# Reshaping a minibinder against Arabidopsis ABCG3

The target, from *Arabidopsis thaliana* ABC transporter G family member 3 (ABCG3): IAWKDLTVTMKGKRKYSDKVVKSSNGYAFPGTMTVIMGPAKSGKSTLLRALAGRLPPSAKMYGEVFVNGSKSHMPYGSYGFVERETQLIGSLTVREFLYYSALLQLPGFLFQKRSVVEDAIQAMSLSDYANKLIGGHCYMKGLRSGERRRVSIARELVMRPHILFIDEPLYHLDSVSALLMMVTLKKLASMGCTLVFTIYQSSTEVFGLFDRICLLSNGNTLFFGETLACLQHFSNAGFPCPI

The starting 87-residue minibinder: SPEDLQRLAEKIIELTREVFRALLLAKQGDPETALRKIEDLERKLQELEDEIGKYSPEEAKRLQDEVEKLREWLELIRKLIEFLLRE

Predicted structure:
Amino acid sequence: IAWKDLTVTMKGKRKYSDKVVKSSNGYAFPGTMTVIMGPAKSGKSTLLRALAGRLPPSAKMYGEVFVNGSKSHMPYGSYGFVERETQLIGSLTVREFLYYSALLQLPGFLFQKRSVVEDAIQAMSLSDYANKLIGGHCYMKGLRSGERRRVSIARELVMRPHILFIDEPLYHLDSVSALLMMVTLKKLASMGCTLVFTIYQSSTEVFGLFDRICLLSNGNTLFFGETLACLQHFSNAGFPCPI
Amino acid sequence: SPEDLQRLAEKIIELTREVFRALLLAKQGDPETALRKIEDLERKLQELEDEIGKYSPEEAKRLQDEVEKLREWLELIRKLIEFLLRE
Repeated sequence: IAWKDLTVTMKGKRKYSDKVVKSSNGYAFPGTMTVIMGPAKSGKSTLLRALAGRLPPSAKMYGEVFVNGSKSHMPYGSYGFVERETQLIGSLTVREFLYYSALLQLPGFLFQKRSVVEDAIQAMSLSDYANKLIGGHCYMKGLRSGERRRVSIARELVMRPHILFIDEPLYHLDSVSALLMMVTLKKLASMGCTLVFTIYQSSTEVFGLFDRICLLSNGNTLFFGETLACLQHFSNAGFPCPI
Repeated sequence: SPEDLQRLAEKIIELTREVFRALLLAKQGDPETALRKIEDLERKLQELEDEIGKYSPEEAKRLQDEVEKLREWLELIRKLIEFLLRE
């Protein structure tokens, strides 16, 4: 996926259109992890949604988005989008939730293979939790935040997407859970899934796992390139790259 | 009692599983039976909500929230089954 001169405007709080993303350019190669980083209100979630074709009705996109060199919208089922917070069904086991979510999303496709659910469980390192209740509601113990986040991602994997967009995969995770999440995502990418996700901030250990970085501030792309090039860029300017 | 509230939570879990089993039955080609099961489950959910209503709102708040979530799923799945019946 690639984008060129991508600008997104949204209805401003003061009735003026705000440019939330300003002439952004970038790309994500197949099977890699491309990370959109920046502080709050940098435009990272807006850029992610623009690339996925998931902008709200109040937003307007200018510029071009290319998928495999084509200016087409991605077909339904060819990509996944994982929201920052996903509602899970605590009364189901992990396996049940993934299966029934698949049944609801693609009725004709849902009867073909239970194997897609098992593949998603394995891809997100959920095998030990597959028959465990998701929980997290009244009087029922449940999965911890790291496992819950991996279930949220596994839900989208059931459709076997080529590209997976994730809004803040590390949201509310402790450092150990965050590292496990990123190792899991890197393995998923190596298996052929293209990952594009947003990160507010990361530890040095997590940062080293990213393939490519799009650094945003106030809608502007301050840097786009490989992770090593990002470190060199800010080192040459006298500032440490990890923010 | 905490044991009574946990028993009600387990009933919510079982009802939720039955709702999704009805969805599966409809997708496997028997939406008429699935609809009858949904109608039975709607009655059971109402009975469960009435039983939960015997407790104070502070005691039962989380159970009431879960019943509402389940009702939303029941409505969605009923509509899906009714759509399949028109085919």

The site combines a helical face, including E96, Y99, Y100, L103 and L104, with loops around I89–L92 and H137–M140. Binder helix 1 spans both parts, while helix 3 meets the H137–M140 loop and rests W73 against target I89 and L104. Nothing here is measured: structures and outcomes alike are predictions.

## Step 1: L24Y and L76Y

Binder L24, on helix 1, grazes target Y99, Y100 and L103; L76, on helix 3, has no stable contact. In the prediction, the pair appears to boost binding slightly and becomes the running best. Y24 settles against Y99, and Y76 brushes target L104. Either larger ring could be burying more surface.

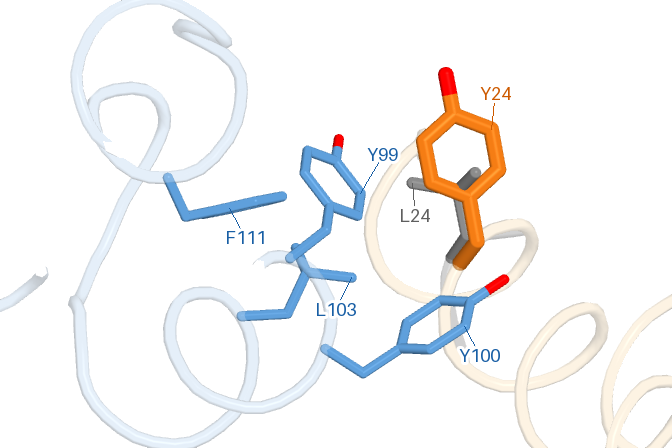
L24Y near target Y99, Y100, L103 and F111, with the old side chain gray, the new one orange and the target blue. The close-ups each come from a single predicted structure, whose polar contacts are dashed; only those that persist from model to model count as bonds in the text.

## Step 2: I13F and Y24L

Binder I13, on helix 1, sits against target S91, H137 and M140, and Y24 against Y99. Against the running best, the pair is predicted to lose slightly and is dropped. F13 gives up H137, while L24 only skims Y99 and L103; either loosening could be responsible.

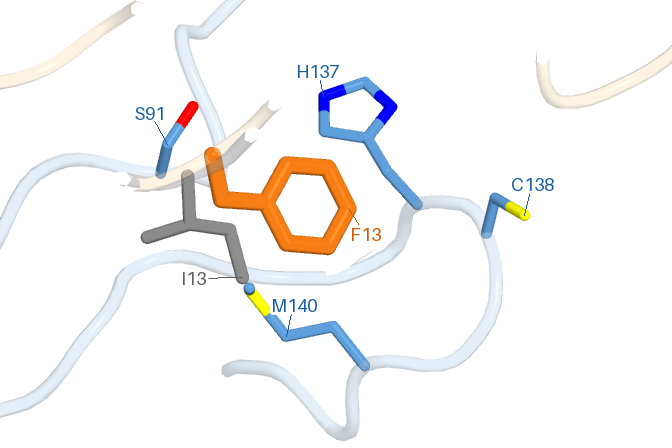
I13F near target S91, H137, C138 and M140.

## Step 3: Y24L and K69E

Binder Y24 leans on target Y99; K69, on helix 3, has no regular partner. Predicted binding moves in neither direction, so the running best stays. L24 still reaches Y99, and E69 grazes target Q87–I89, suggesting that position 24 can manage without a ring.

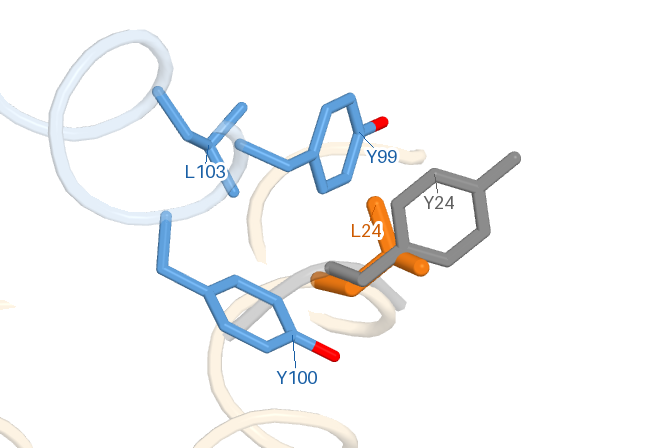
Y24L near target Y99, Y100 and L103.

## Step 4: Y24L and E59Y

Binder Y24 again starts against target Y99, while E59, on helix 3, just reaches Y139. The pair makes the binder superior in predicted binding, and both mutations carry forward. L24 rests on target L103, and the backbone of Y59 hydrogen-bonds to Y139. The starting glutamate makes that bond too, so it hardly explains the gain.

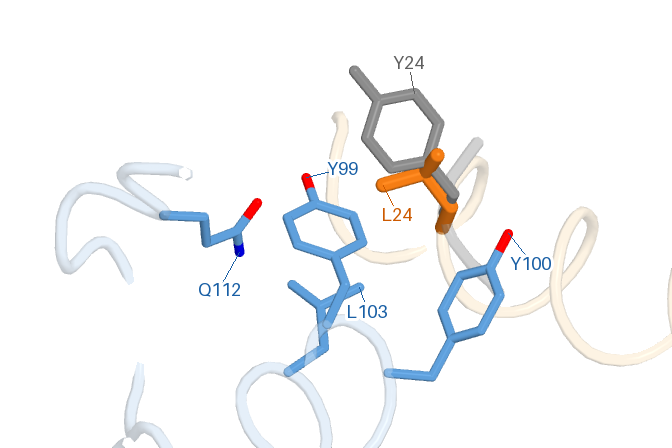
Y24L near target Y99, Y100, L103 and Q112.

## Step 5: L24M and Y59E

Binder L24 contacts target L103, and Y59 has its backbone bond to Y139. The variant is expected to bind less avidly than the running best and is discarded. M24 shifts onto target Y99 and Y100, while E59 keeps the bond. The cost could lie in that shift or in losing the tyrosine.

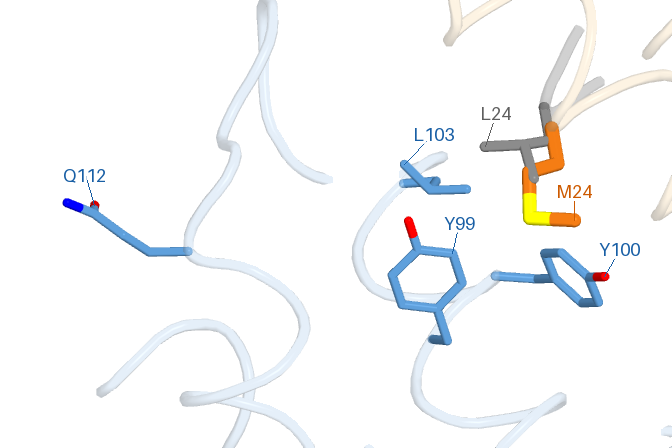
L24M near target Y99, Y100, L103 and Q112.

## Step 6: Y59E and E66M

On binder helix 3, Y59 bonds to target Y139 and E66 lies against H137 and C138. As modelled, the pair appears to compromise binding and is dropped. E59 only grazes Y139, M66 retains just H137, and binder L63 leaves C138. Thinner coverage of this loop may outweigh new helix 1 contacts with Y139.

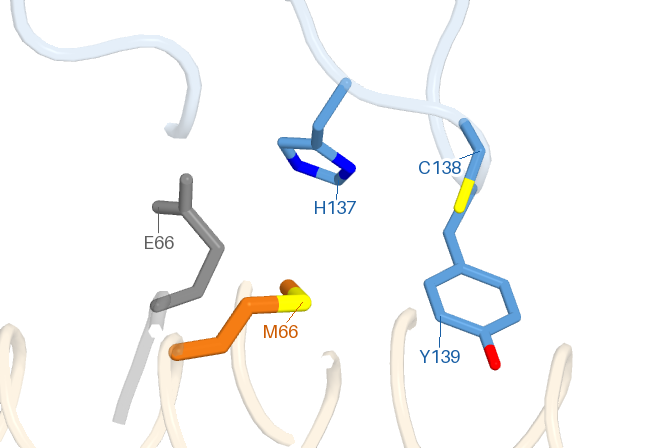
E66M near target H137, C138 and Y139.

## Step 7: R21E and Y59E

Binder R21, on helix 1, brushes target Y100, and Y59 bonds to Y139. Against the running best, the pair probably loses on predicted binding and is not kept. Both glutamates touch those partners only lightly, and binder K27 loses a hydrogen bond to the backbone of target L103, which may contribute.

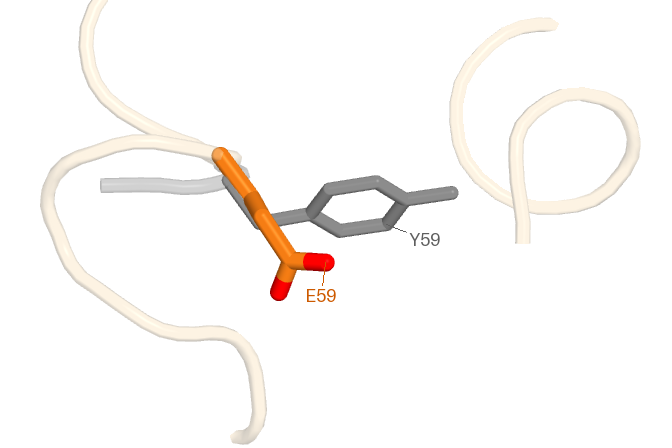
Y59E, with no target residue close enough to draw.

## Step 8: E10R and Y59E

Binder E10, on helix 1, has no lasting contact, while Y59 bonds to target Y139. Computed binding stays about level, leaving the running best in place. R10 finds no partner, and E59 merely skims Y139. Arginine might offset the added negative charge, but the contacts do not explain the tie.

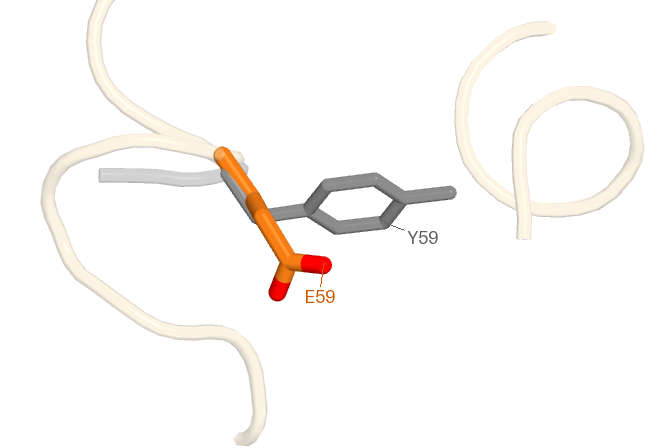
Y59E, with no target residue within drawing range.

## Step 9: Y59E and K69L

Binder Y59 bonds to target Y139; K69 has no steady partner. The pair makes the binder inferior in predicted binding and is set aside. Neither new residue engages the target, binder L5 leaves Y139, and E66 leaves C138. A looser hold on the loop is a plausible cause.

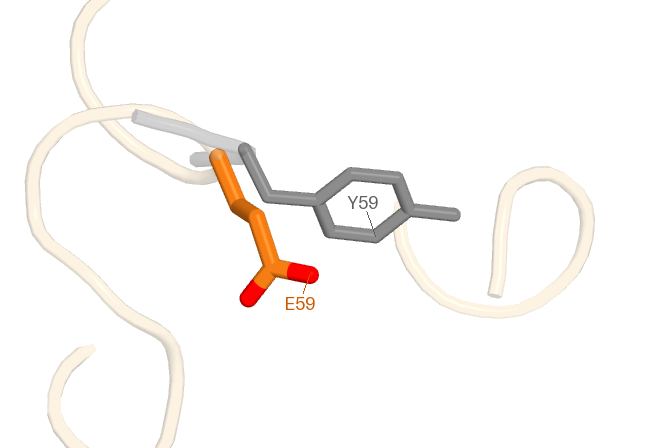
Y59E, with no target residue near enough to show.

## Step 10: R62Y and F83E

On binder helix 3, R62 lies against target Y139, while F83 makes no consistent contact. The variant is expected to bind more avidly and becomes the running best. Y62 spreads across H137, C138 and Y139, and binder Q6, A9 and I12 gain loop contacts, although L63 and E66 release C138. E83 stays unengaged. An uncharged ring may suit this loop better than arginine, but the two mutations cannot be separated.

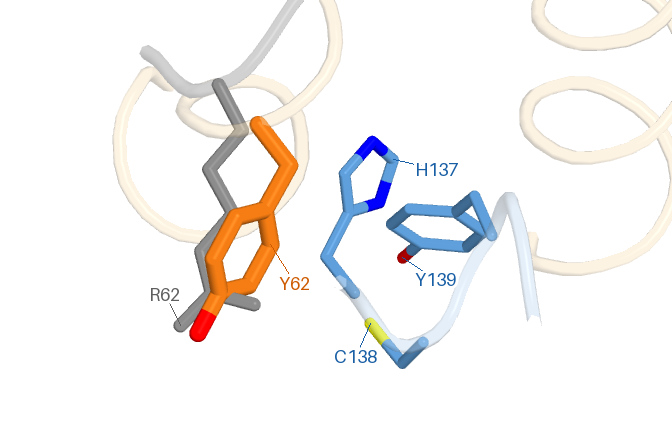
R62Y near target H137, C138 and Y139.

## Step 11: Y59E and Y62L

Binder Y59 now only grazes target Y139, while Y62 covers H137–Y139. Predicted binding moves upward, and both mutations are kept. L62 nestles against H137 and Y139, and E59 remains marginal. A compact hydrophobic side chain plausibly fits well beside those two rings, and tyrosine at 59 seems dispensable in this setting.

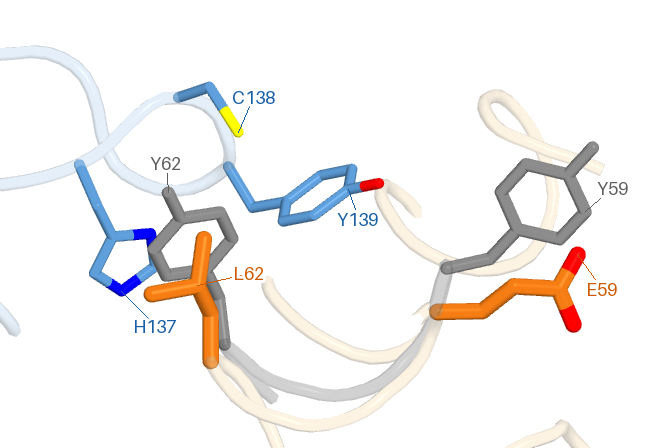
Y62L and Y59E near target H137, C138 and Y139.

## Step 12: V19A, L62R and E83F

Binder L62 contacts target H137 and Y139; neither V19, on helix 1, nor E83 has a stable contact. In the prediction, the trio appears to compromise binding severely and is dropped. R62 only skims target G136–C138, binder I12 loses M140, and A19 and F83 stay unengaged. Lost packing at 62 is a plausible cause, though alanine could also loosen the binder's fold.

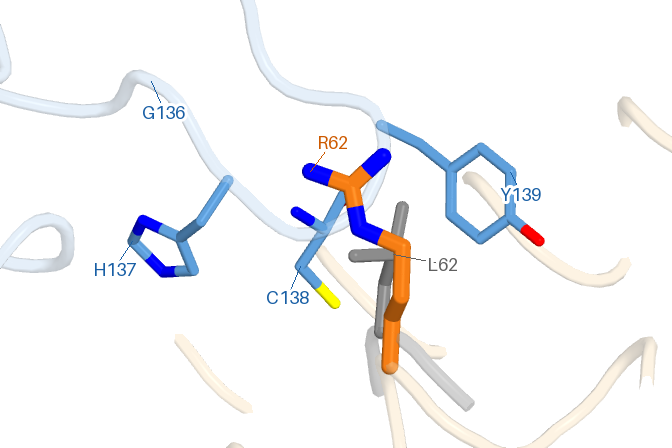
L62R near target G136, H137, C138 and Y139.

## Step 13: Q28M, L62R and E83F

Binder Q28, on helix 1, rests on target L110, and L62 on H137 and Y139; E83 has no partner. Against the running best, the trio is predicted to lose heavily and is discarded. M28 keeps L110 and F83 remains unengaged, but R62 holds only C138, and binder Q6 loses its bond to the Y139 backbone. This again suggests trouble at the loop.

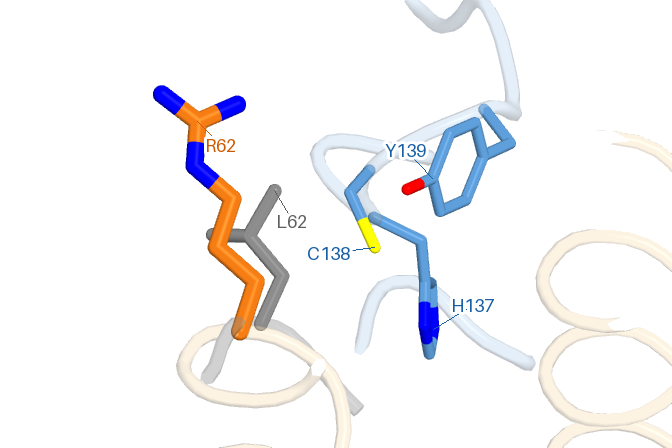
L62R near target H137, C138 and Y139.

## Step 14: K27R, L62R and E83F

Binder K27, on helix 1, lies against target L103, and L62 against H137 and Y139; E83 is unengaged. The trio makes the binder far inferior in predicted binding, so the running best stands. R27 hydrogen-bonds to the L103 backbone and F83 finds no partner, while R62 scarcely reaches Y139, and binder L5 and Q6 let go of it. All three large losses share L62R and E83F, implicating that pair. The contacts point to 62, although an indirect effect of 83 remains possible.

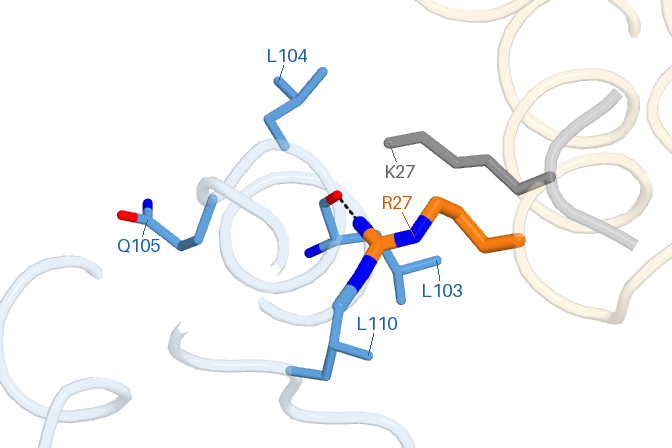
K27R near target L103, L104, Q105 and L110.

## The overall best: R62L, L76Y and F83E

The best design comes from step 11: SPEDLQRLAEKIIELTREVFRALLLAKQGDPETALRKIEDLERKLQELEDEIGKYSPEEAKLLQDEVEKLREWLEYIRKLIEELLRE

It is predicted to bind far better than the start, with moderate confidence in the modelled interface.

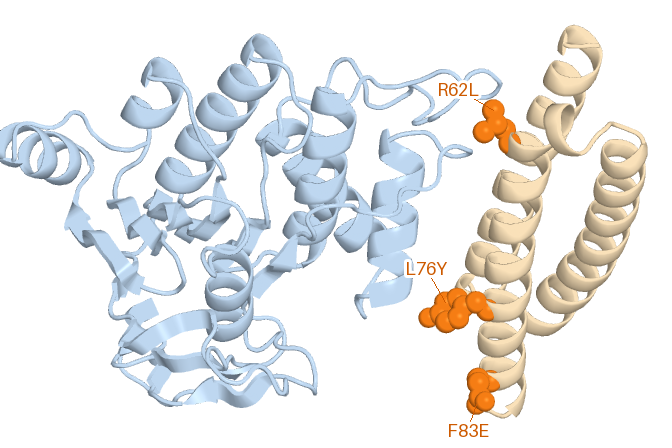
The final complex, with the target pale blue, the binder pale orange and the side chains that differ from the start as orange spheres.

## What this target wants

The predictions favor close, largely hydrophobic packing around the target's H137–M140 loop. Binder L5, A9, L62 and L63 surround Y139, while I12 and I13 cover M140. Polar side chains supply hydrogen bonds, from binder Q6 to the Y139 backbone and from E66 to H137. At binder position 62 the preference is for leucine, then tyrosine, though both are seen only with glutamate at 83, and with different residues at 59.

Elsewhere, the best model keeps the aromatic binder residues F20 and W73 around target I89, leucines at 23 and 24 against the helical face, and a salt bridge from binder R17 to target E96. Of these, only 24 is varied, and it tolerates leucine or tyrosine.

The predictions argue most strongly against arginine at 62 combined with phenylalanine at 83, and more tentatively against changes that loosen the binder's hold on the loop.